# Designing a minibinder for a putative type VI secretion protein

The target is a putative type VI secretion protein from Escherichia coli.

Target sequence: MNIVECYMPVFKLISSVRVFPEEYSDYDSTRKNIINTVEEAVRNSEKMSLSDSELDAAFYAVIVMLDEAILCSELPCRKEWRDNLLQIKYFGHSTGGVEFFYKLDKVIESGSQAGWVFLLCLLLGFQR

Starting binder sequence: MSEIIKVILEFVPEADVKSIERAIKFLERMLDKSDDEEEREEIKLAIPVLRNRLKEKKKEEKKQ

This is the structural model for those sequences.
Amino acid sequence: MNIVECYMPVFKLISSVRVFPEEYSDYDSTRKNIINTVEEAVRNSEKMSLSDSELDAAFYAVIVMLDEAILCSELPCRKEWRDNLLQIKYFGHSTGGVEFFYKLDKVIESGSQAGWVFLLCLLLGFQR
Amino acid sequence: MSEIIKVILEFVPEADVKSIERAIKFLERMLDKSDDEEEREEIKLAIPVLRNRLKEKKKEEKKQ
């Protein structure tokens, strides 16, 4: 099992937000759903025999991708999301687009499983 | 079929030309650095999948 499989529910949410933005019109329920989905993926990934660095890199990529996907979407609640970025919640800062590519380069150098998570972010259009 | 390839196939229909090009370049960099035989095999399977989709997508965009 690869860590990217743990995050599949999150990537499916990203796709669903793009295709069915009207299903995510309520900010409070949308945020709860997304946070619950992410945190369940994290709990599952922590059962794997991976280093903290690999787990942290994958989590970082997914959080940055989520914020980007929501802010670039047609979601009715994206303004509320902009005031409450997941990057701020989990990392205390919002320079994630720049840091994303820096961490991507580091994952390649280390040969980490997290590379597949970054691949999927790129495939789904993360541009920053 | 490996689980990684299944993941890629699920999302490749949504990908645009620029995203596929970036993904291929990223995979090529991963392959260059990888010394894990299983990982190398998966990358070697993934690259042709993305290259084929890239060709199809470029045809679609030029015909619009």

All structures and effects of substitutions described here are computed predictions, not measurements.

## Helix 1 and its neighbors

Problem: With the starting binder as the baseline, what do I4->M, I8->L and E14->K do?

Solution: Predicted affinity is lower. M4 still lies against target W116 but exchanges target N2 for V4, and L8 only grazes target L119, where isoleucine packed. K14 gives up glutamate's hydrogen bond to target S15 and its contact with L124. Any of these losses could contribute, and the baseline stays.

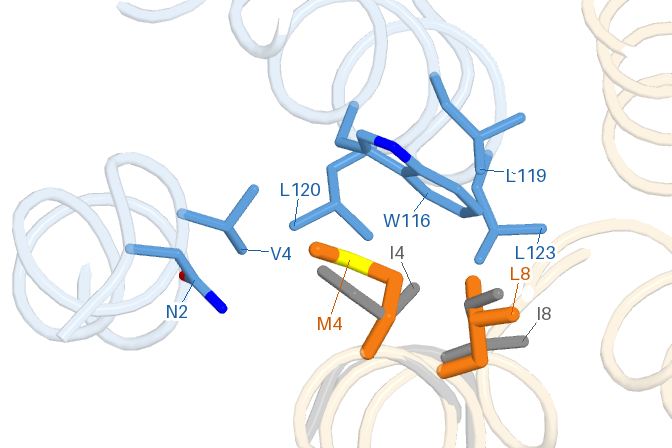
Substitutions I4->M and I8->L near target N2, V4, W116 and L119, with old side chains gray, new ones orange and target residues blue. Each close-up shows one of several predicted models, with close polar atoms joined by dashes; the text goes by what most predictions agree on, which may be fewer bonds.

Problem: How does the binder fare with E10->Y, E14->Y and A15->G?

Solution: This design has higher predicted affinity and becomes the baseline. Y10 packs against target K12, replacing a salt bridge. Y14 spreads over target S15, V19 and L124 and makes a backbone hydrogen bond with R18. G15 barely reaches target L123, but binder A23 now meets it. Broader packing by the rings may explain the gain, though no substitution is tested alone.

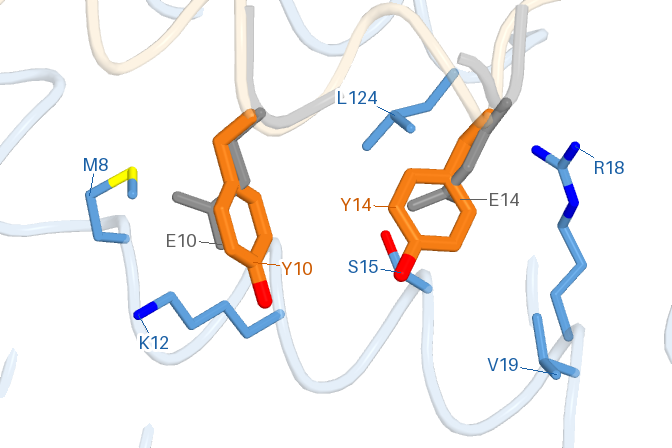
Substitutions E14->Y and E10->Y beside target K12, S15, R18, V19 and L124.

Problem: What follows from V7->I, R22->S and F26->A?

Solution: Predicted affinity is higher again, and all three carry forward into the baseline. I7 keeps valine's contacts with target M8 and L120 and adds E5. However, S22 loses a hydrogen bond to the target's F126 backbone, and A26 gives up extensive packing on target L104, I108, G115, L119 and L122. Smaller side chains might let helix 2 settle better, as binder M30 now reaches target I108, but the contacts do not clearly explain the gain.

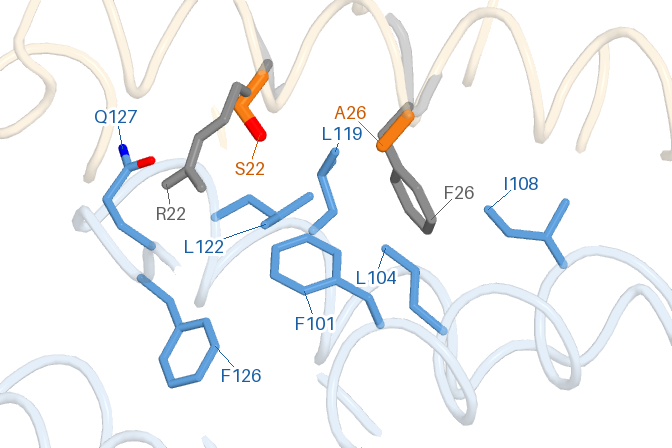
Substitutions F26->A and R22->S near target L104, I108, L119, L122 and F126.

Problem: What happens with F11->Y, S19->K and E42->Q?

Solution: Predicted affinity is much lower, so the baseline stands. Binder F11 sat among target M8, F11, K12, L120 and L124. Tyrosine keeps only L124 of these and hydrogen-bonds to target S15, suggesting that its hydroxyl is ill suited to the largely nonpolar pocket. K19 also leaves target L123 for F126 and Q127, while Q42 stays on W116.

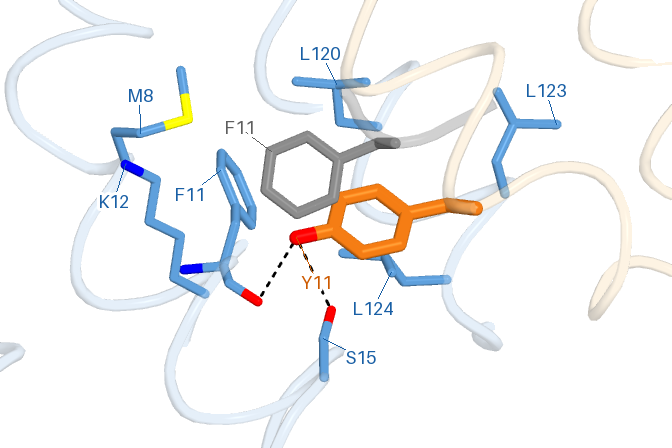
Substitution F11->Y among target M8, F11, K12, S15, L120 and L124.

## Around target W116 and I108

Problem: How do I20->L, E42->R and I43->Y affect the design?

Solution: Predicted affinity is about the same, and the baseline is kept. L20 packs more fully against target L123. R42 and Y43 both rest on target W116, as their predecessors did, while binder I8 and A46 gain contact with that ring and M30 loses it. The tolerated charge reversal suggests that position 42 packs through its carbon chain.

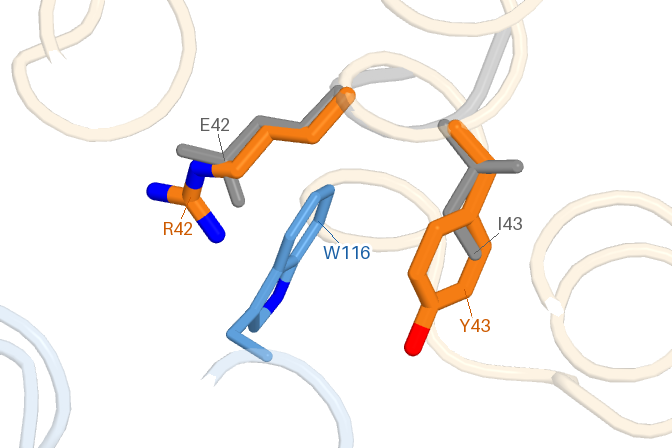
Substitutions I43->Y and E42->R beside target W116.

Problem: What is the effect of E3->Y, I4->R and E42->P?

Solution: The design is set aside with far lower predicted affinity. Y3 replaces a like-charge pairing with a hydrogen bond to target E5, which looks helpful. However, R4 loses target N2 and brings a charge beside W116. P42 still touches that tryptophan, but proline lacks the backbone NH that a helix needs and may distort helix 3.

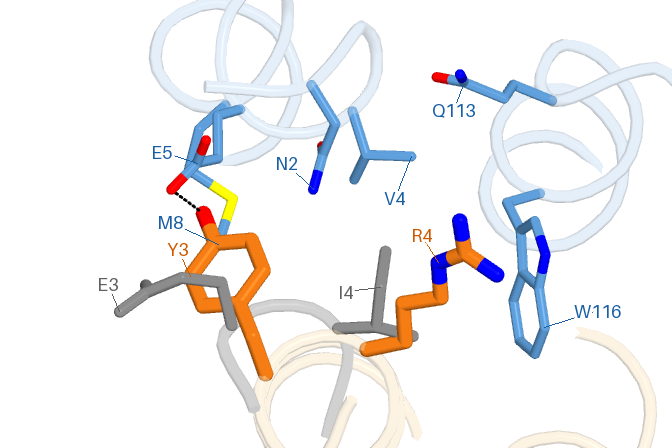
Substitutions I4->R and E3->Y near target N2, V4, E5 and W116.

Problem: Where do K18->L, R29->F and E39->V leave the binder?

Solution: They leave predicted affinity much lower, and none is kept. F29 touches target D105 and I108 but cannot form arginine's salt bridge with D105, a plausible cost. Positions 18 and 39 have little target contact before or after. On helix 1, I7 also loses target L120 and Y14 loses L124.

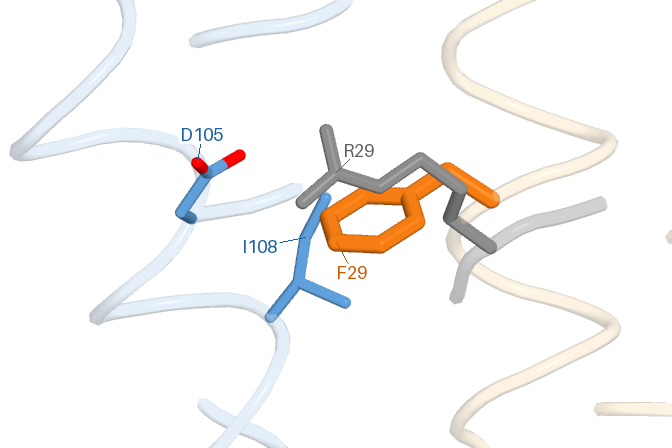
Substitution R29->F beside target D105 and I108.

## Around target L123 and L124

Problem: What comes of S19->F, S22->F and A23->W?

Solution: Predicted affinity falls far below the baseline, which stays. F22 reaches target F101 and L122, and W23 covers L119 and L123, but F19 scarcely touches the L123 that serine packed against. The whole binder shifts, and its I4 loses target N2. Three large rings in place of small side chains probably crowd this face of helix 2.

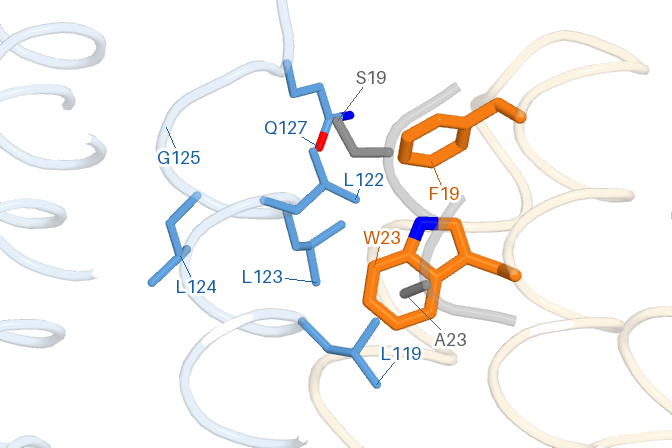
Substitutions A23->W and S19->F near target L119, L122 and L123.

Problem: How does the binder respond to K18->E, A23->T and R29->K?

Solution: Lower predicted affinity leaves the baseline in place. K29 preserves the salt bridge to target D105 and the contact with I108, and position 18 still only brushes Q127. T23 packs on target L119 and hydrogen-bonds to the L123 backbone. Its branched side chain may disturb the fit, since binder M30 loses target G115, but the contacts give no clear cause.

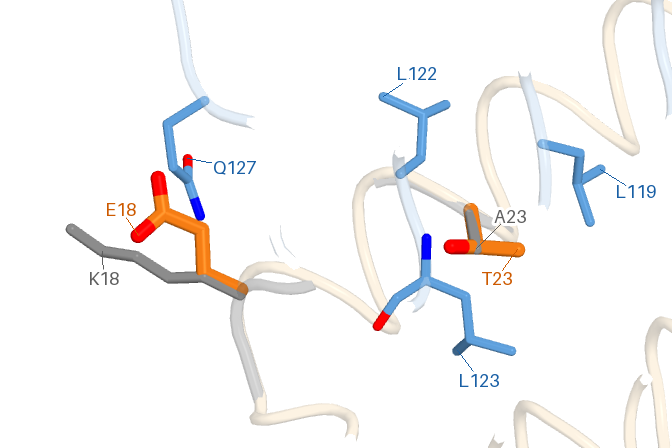
Substitutions A23->T and K18->E near target L119, L123 and Q127.

Problem: What do Y14->L, K18->P and E39->R do?

Solution: Predicted affinity is essentially unchanged, and the baseline remains. L14 loses target V19 but retains S15, L124 and the backbone hydrogen bond with R18, so an aromatic ring seems optional here. P18 makes no lasting contact. R39 adds a hydrogen bond to the target's G111 backbone, which could mask a small loss.

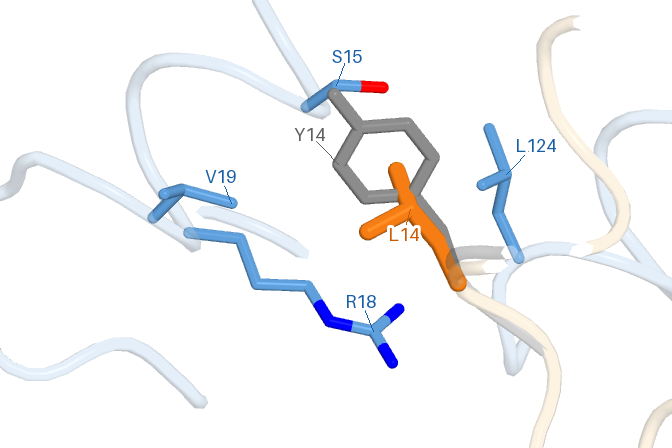
Substitution Y14->L among target S15, R18, V19 and L124.

## Across the three helices

Problem: What results from Y10->D, V12->Y and I43->K?

Solution: Predicted affinity is much lower, and the substitutions are dropped. D10 makes no steady contact, even though target K12, where tyrosine packed, has the opposite charge. Y12 also misses the target, and K43 puts a charged side chain against W116. Binder I7 loses target M8 and L120, suggesting that helix 1 sits less well.

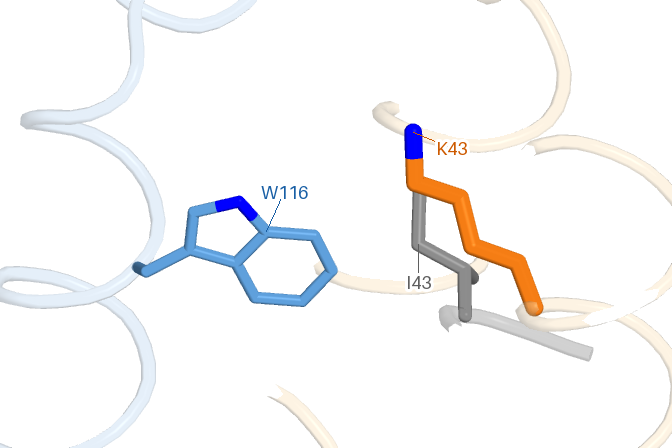
Substitution I43->K beside target W116.

Problem: How does a design with E3->K, S19->A and A26->R fare?

Solution: Its predicted affinity is far lower, so the baseline holds. No reliable binding arrangement emerges, leaving the new contacts unknown. Position 26 faces target I108, L119 and L122, where a long, charged arginine could be hard to accommodate. That remains a guess, because the substitutions facing target E5 and L123 come with it.

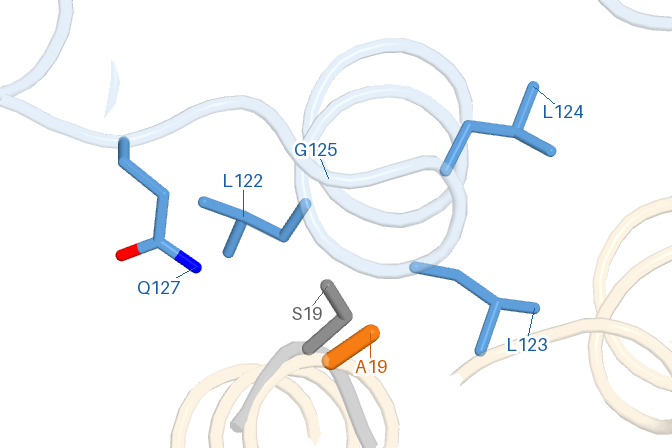
Substitution S19->A near target L122, L123 and L124, with the variant laid onto the baseline's pose.

Problem: What is the outcome of I4->H, I7->M and M30->F?

Solution: The three give lower predicted affinity and are not kept. H4 hydrogen-bonds to target N2 and stays on W116. M7 gains target V4 but loses L120, while F30 keeps target I108 and G115 but loses W116. The new hydrogen bond may not make up for the altered nonpolar packing.

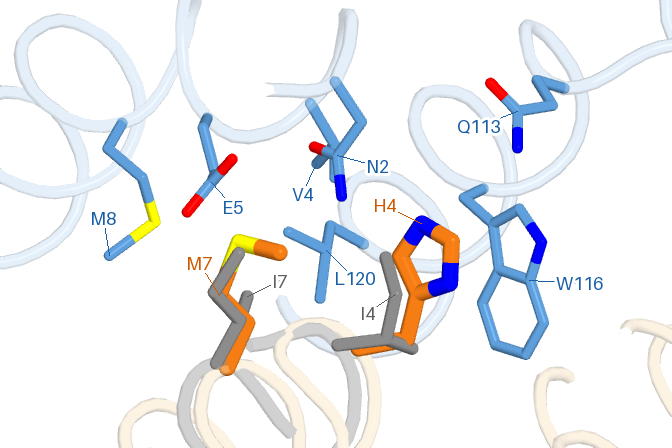
Substitutions I7->M and I4->H near target N2, V4, M8, W116 and L120.

Problem: What happens with I4->V, G15->L and S22->V?

Solution: The baseline stays, as predicted affinity is much lower. The binder's V4 exchanges target N2 for L120 while keeping W116. L15 packs against target L123, and V22 against F101 and L122. Despite these additions, binder F11 loses target M8 and L120. The extra bulk at 15 and 22 may lever the ring out of its pocket.

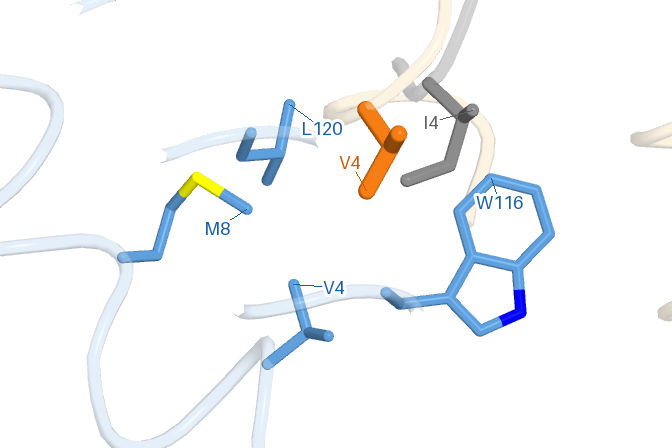
Substitution I4->V near target V4, M8, W116 and L120, with the old binder laid onto the new pose.

Problem: What do Y10->W, L27->F and E39->D change?

Solution: Predicted affinity ends up far lower, and none carries forward. W10 barely meets target K12, and D39 only skims W116. F27 touches target W116 and L119 just as leucine did, but binder I7 loses target L120. One or both larger rings may fit poorly enough to disturb helix 1.

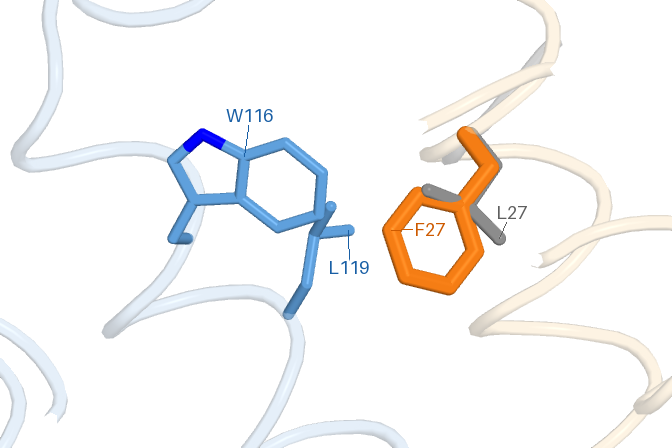
Substitution L27->F beside target W116 and L119.

Problem: How does the binder do with I4->P, Y10->K and R53->E?

Solution: This design is lower in predicted affinity and is not adopted. P4 keeps target N2 and W116, and position 53 has no steady contact either way. K10 loses the packing on target K12, perhaps through charge repulsion. Binder I7 also loses target L120, and Y14 its backbone hydrogen bond with R18.

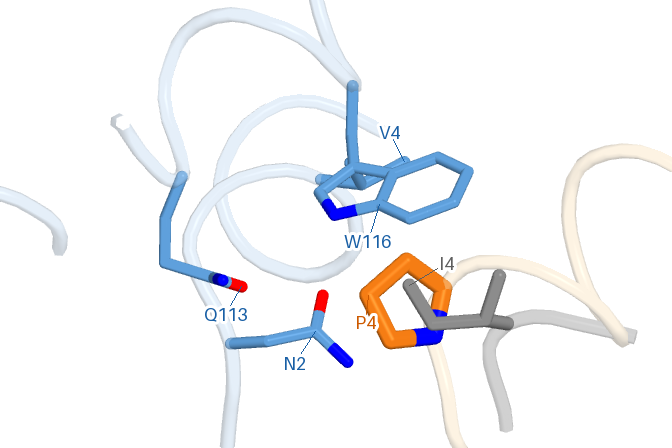
Substitution I4->P near target N2, V4 and W116.

Problem: What follows from M30->T, K33->V and I43->F?

Solution: Predicted affinity is much lower, and the baseline is retained. The binder has no dependable placement, so only the old contacts offer clues. M30 spanned target I108, G115 and W116, and K33 lay against I108. Short, branched replacements may lack that reach and also favor a helix less. The part played by F43 is unknown.

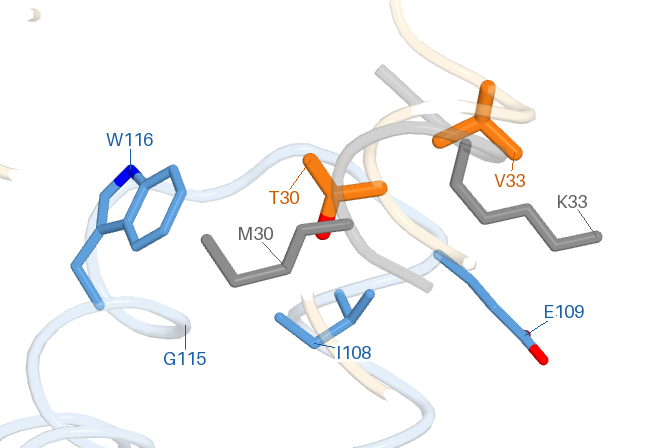
Substitutions M30->T and K33->V near target I108, G115 and W116.

Problem: What is the effect of E3->M, Y10->F and E39->D?

Solution: Predicted affinity holds about level, and the baseline stays. M3 packs against target E5 without the like-charge pairing, and D39 hydrogen-bonds to W116. F10 rests on target K12 as tyrosine did, so the hydroxyl appears dispensable. D39 is tolerated here, which suggests that W10 or F27 drove the earlier drop.

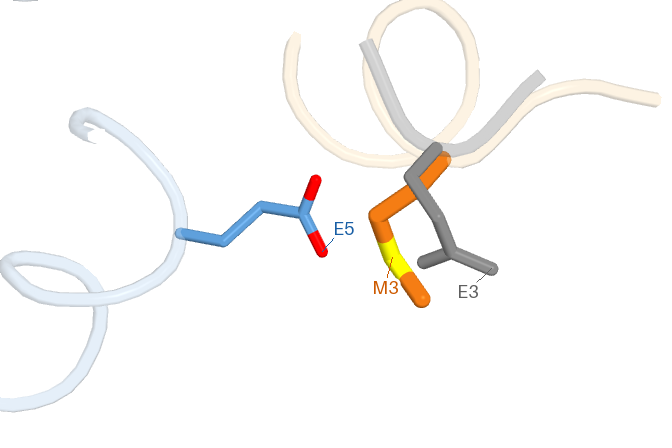
Substitution E3->M beside target E5.

## The whole interface

The best design carries V7->I, E10->Y, E14->Y, A15->G, R22->S and F26->A. It has higher predicted affinity than the starting binder and a confidently modelled interface.

Final binder sequence: MSEIIKIILYFVPYGDVKSIESAIKALERMLDKSDDEEEREEIKLAIPVLRNRLKEKKKEEKKQ

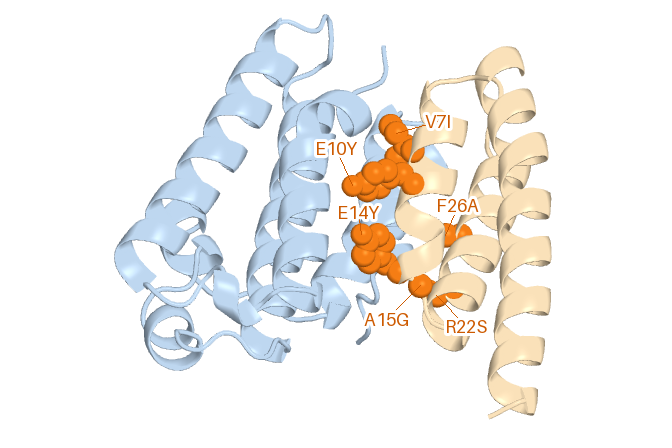
The final complex, with the target pale blue, the binder pale orange and side chains that differ from the start as orange spheres.

## What this target wants from a binder

Because substitutions come in groups, these preferences are inferences. On binder helix 1, the predictions favor F11 in the pocket lined by target M8, F11, K12, L120 and L124, along with I7 against M8 and L120. Isoleucine suits position 4, beside target N2 and W116, and every design replacing it has lower predicted affinity. Position 10 favors tyrosine or phenylalanine against target K12, and position 14 accepts tyrosine or leucine over S15 and L124.

In the loop and helix 2, the predictions favor small side chains at binder positions 15, 19, 22, 23 and 26, facing target L119, L122 and L123. Binder L27 and M30 supply nonpolar packing around target W116, while K33 lies against I108 and R29 pairs with D105. Helix 3 also covers target W116 and seems more permissive, accepting R42 and Y43.

The predictions disfavor a hydroxyl at binder position 11, charge or tryptophan at 10, added bulk at the small positions, short branched residues at 30 and 33, and proline at 42. Above all, they favor preserving helix 1's packing on target M8 and L120 over adding contacts elsewhere.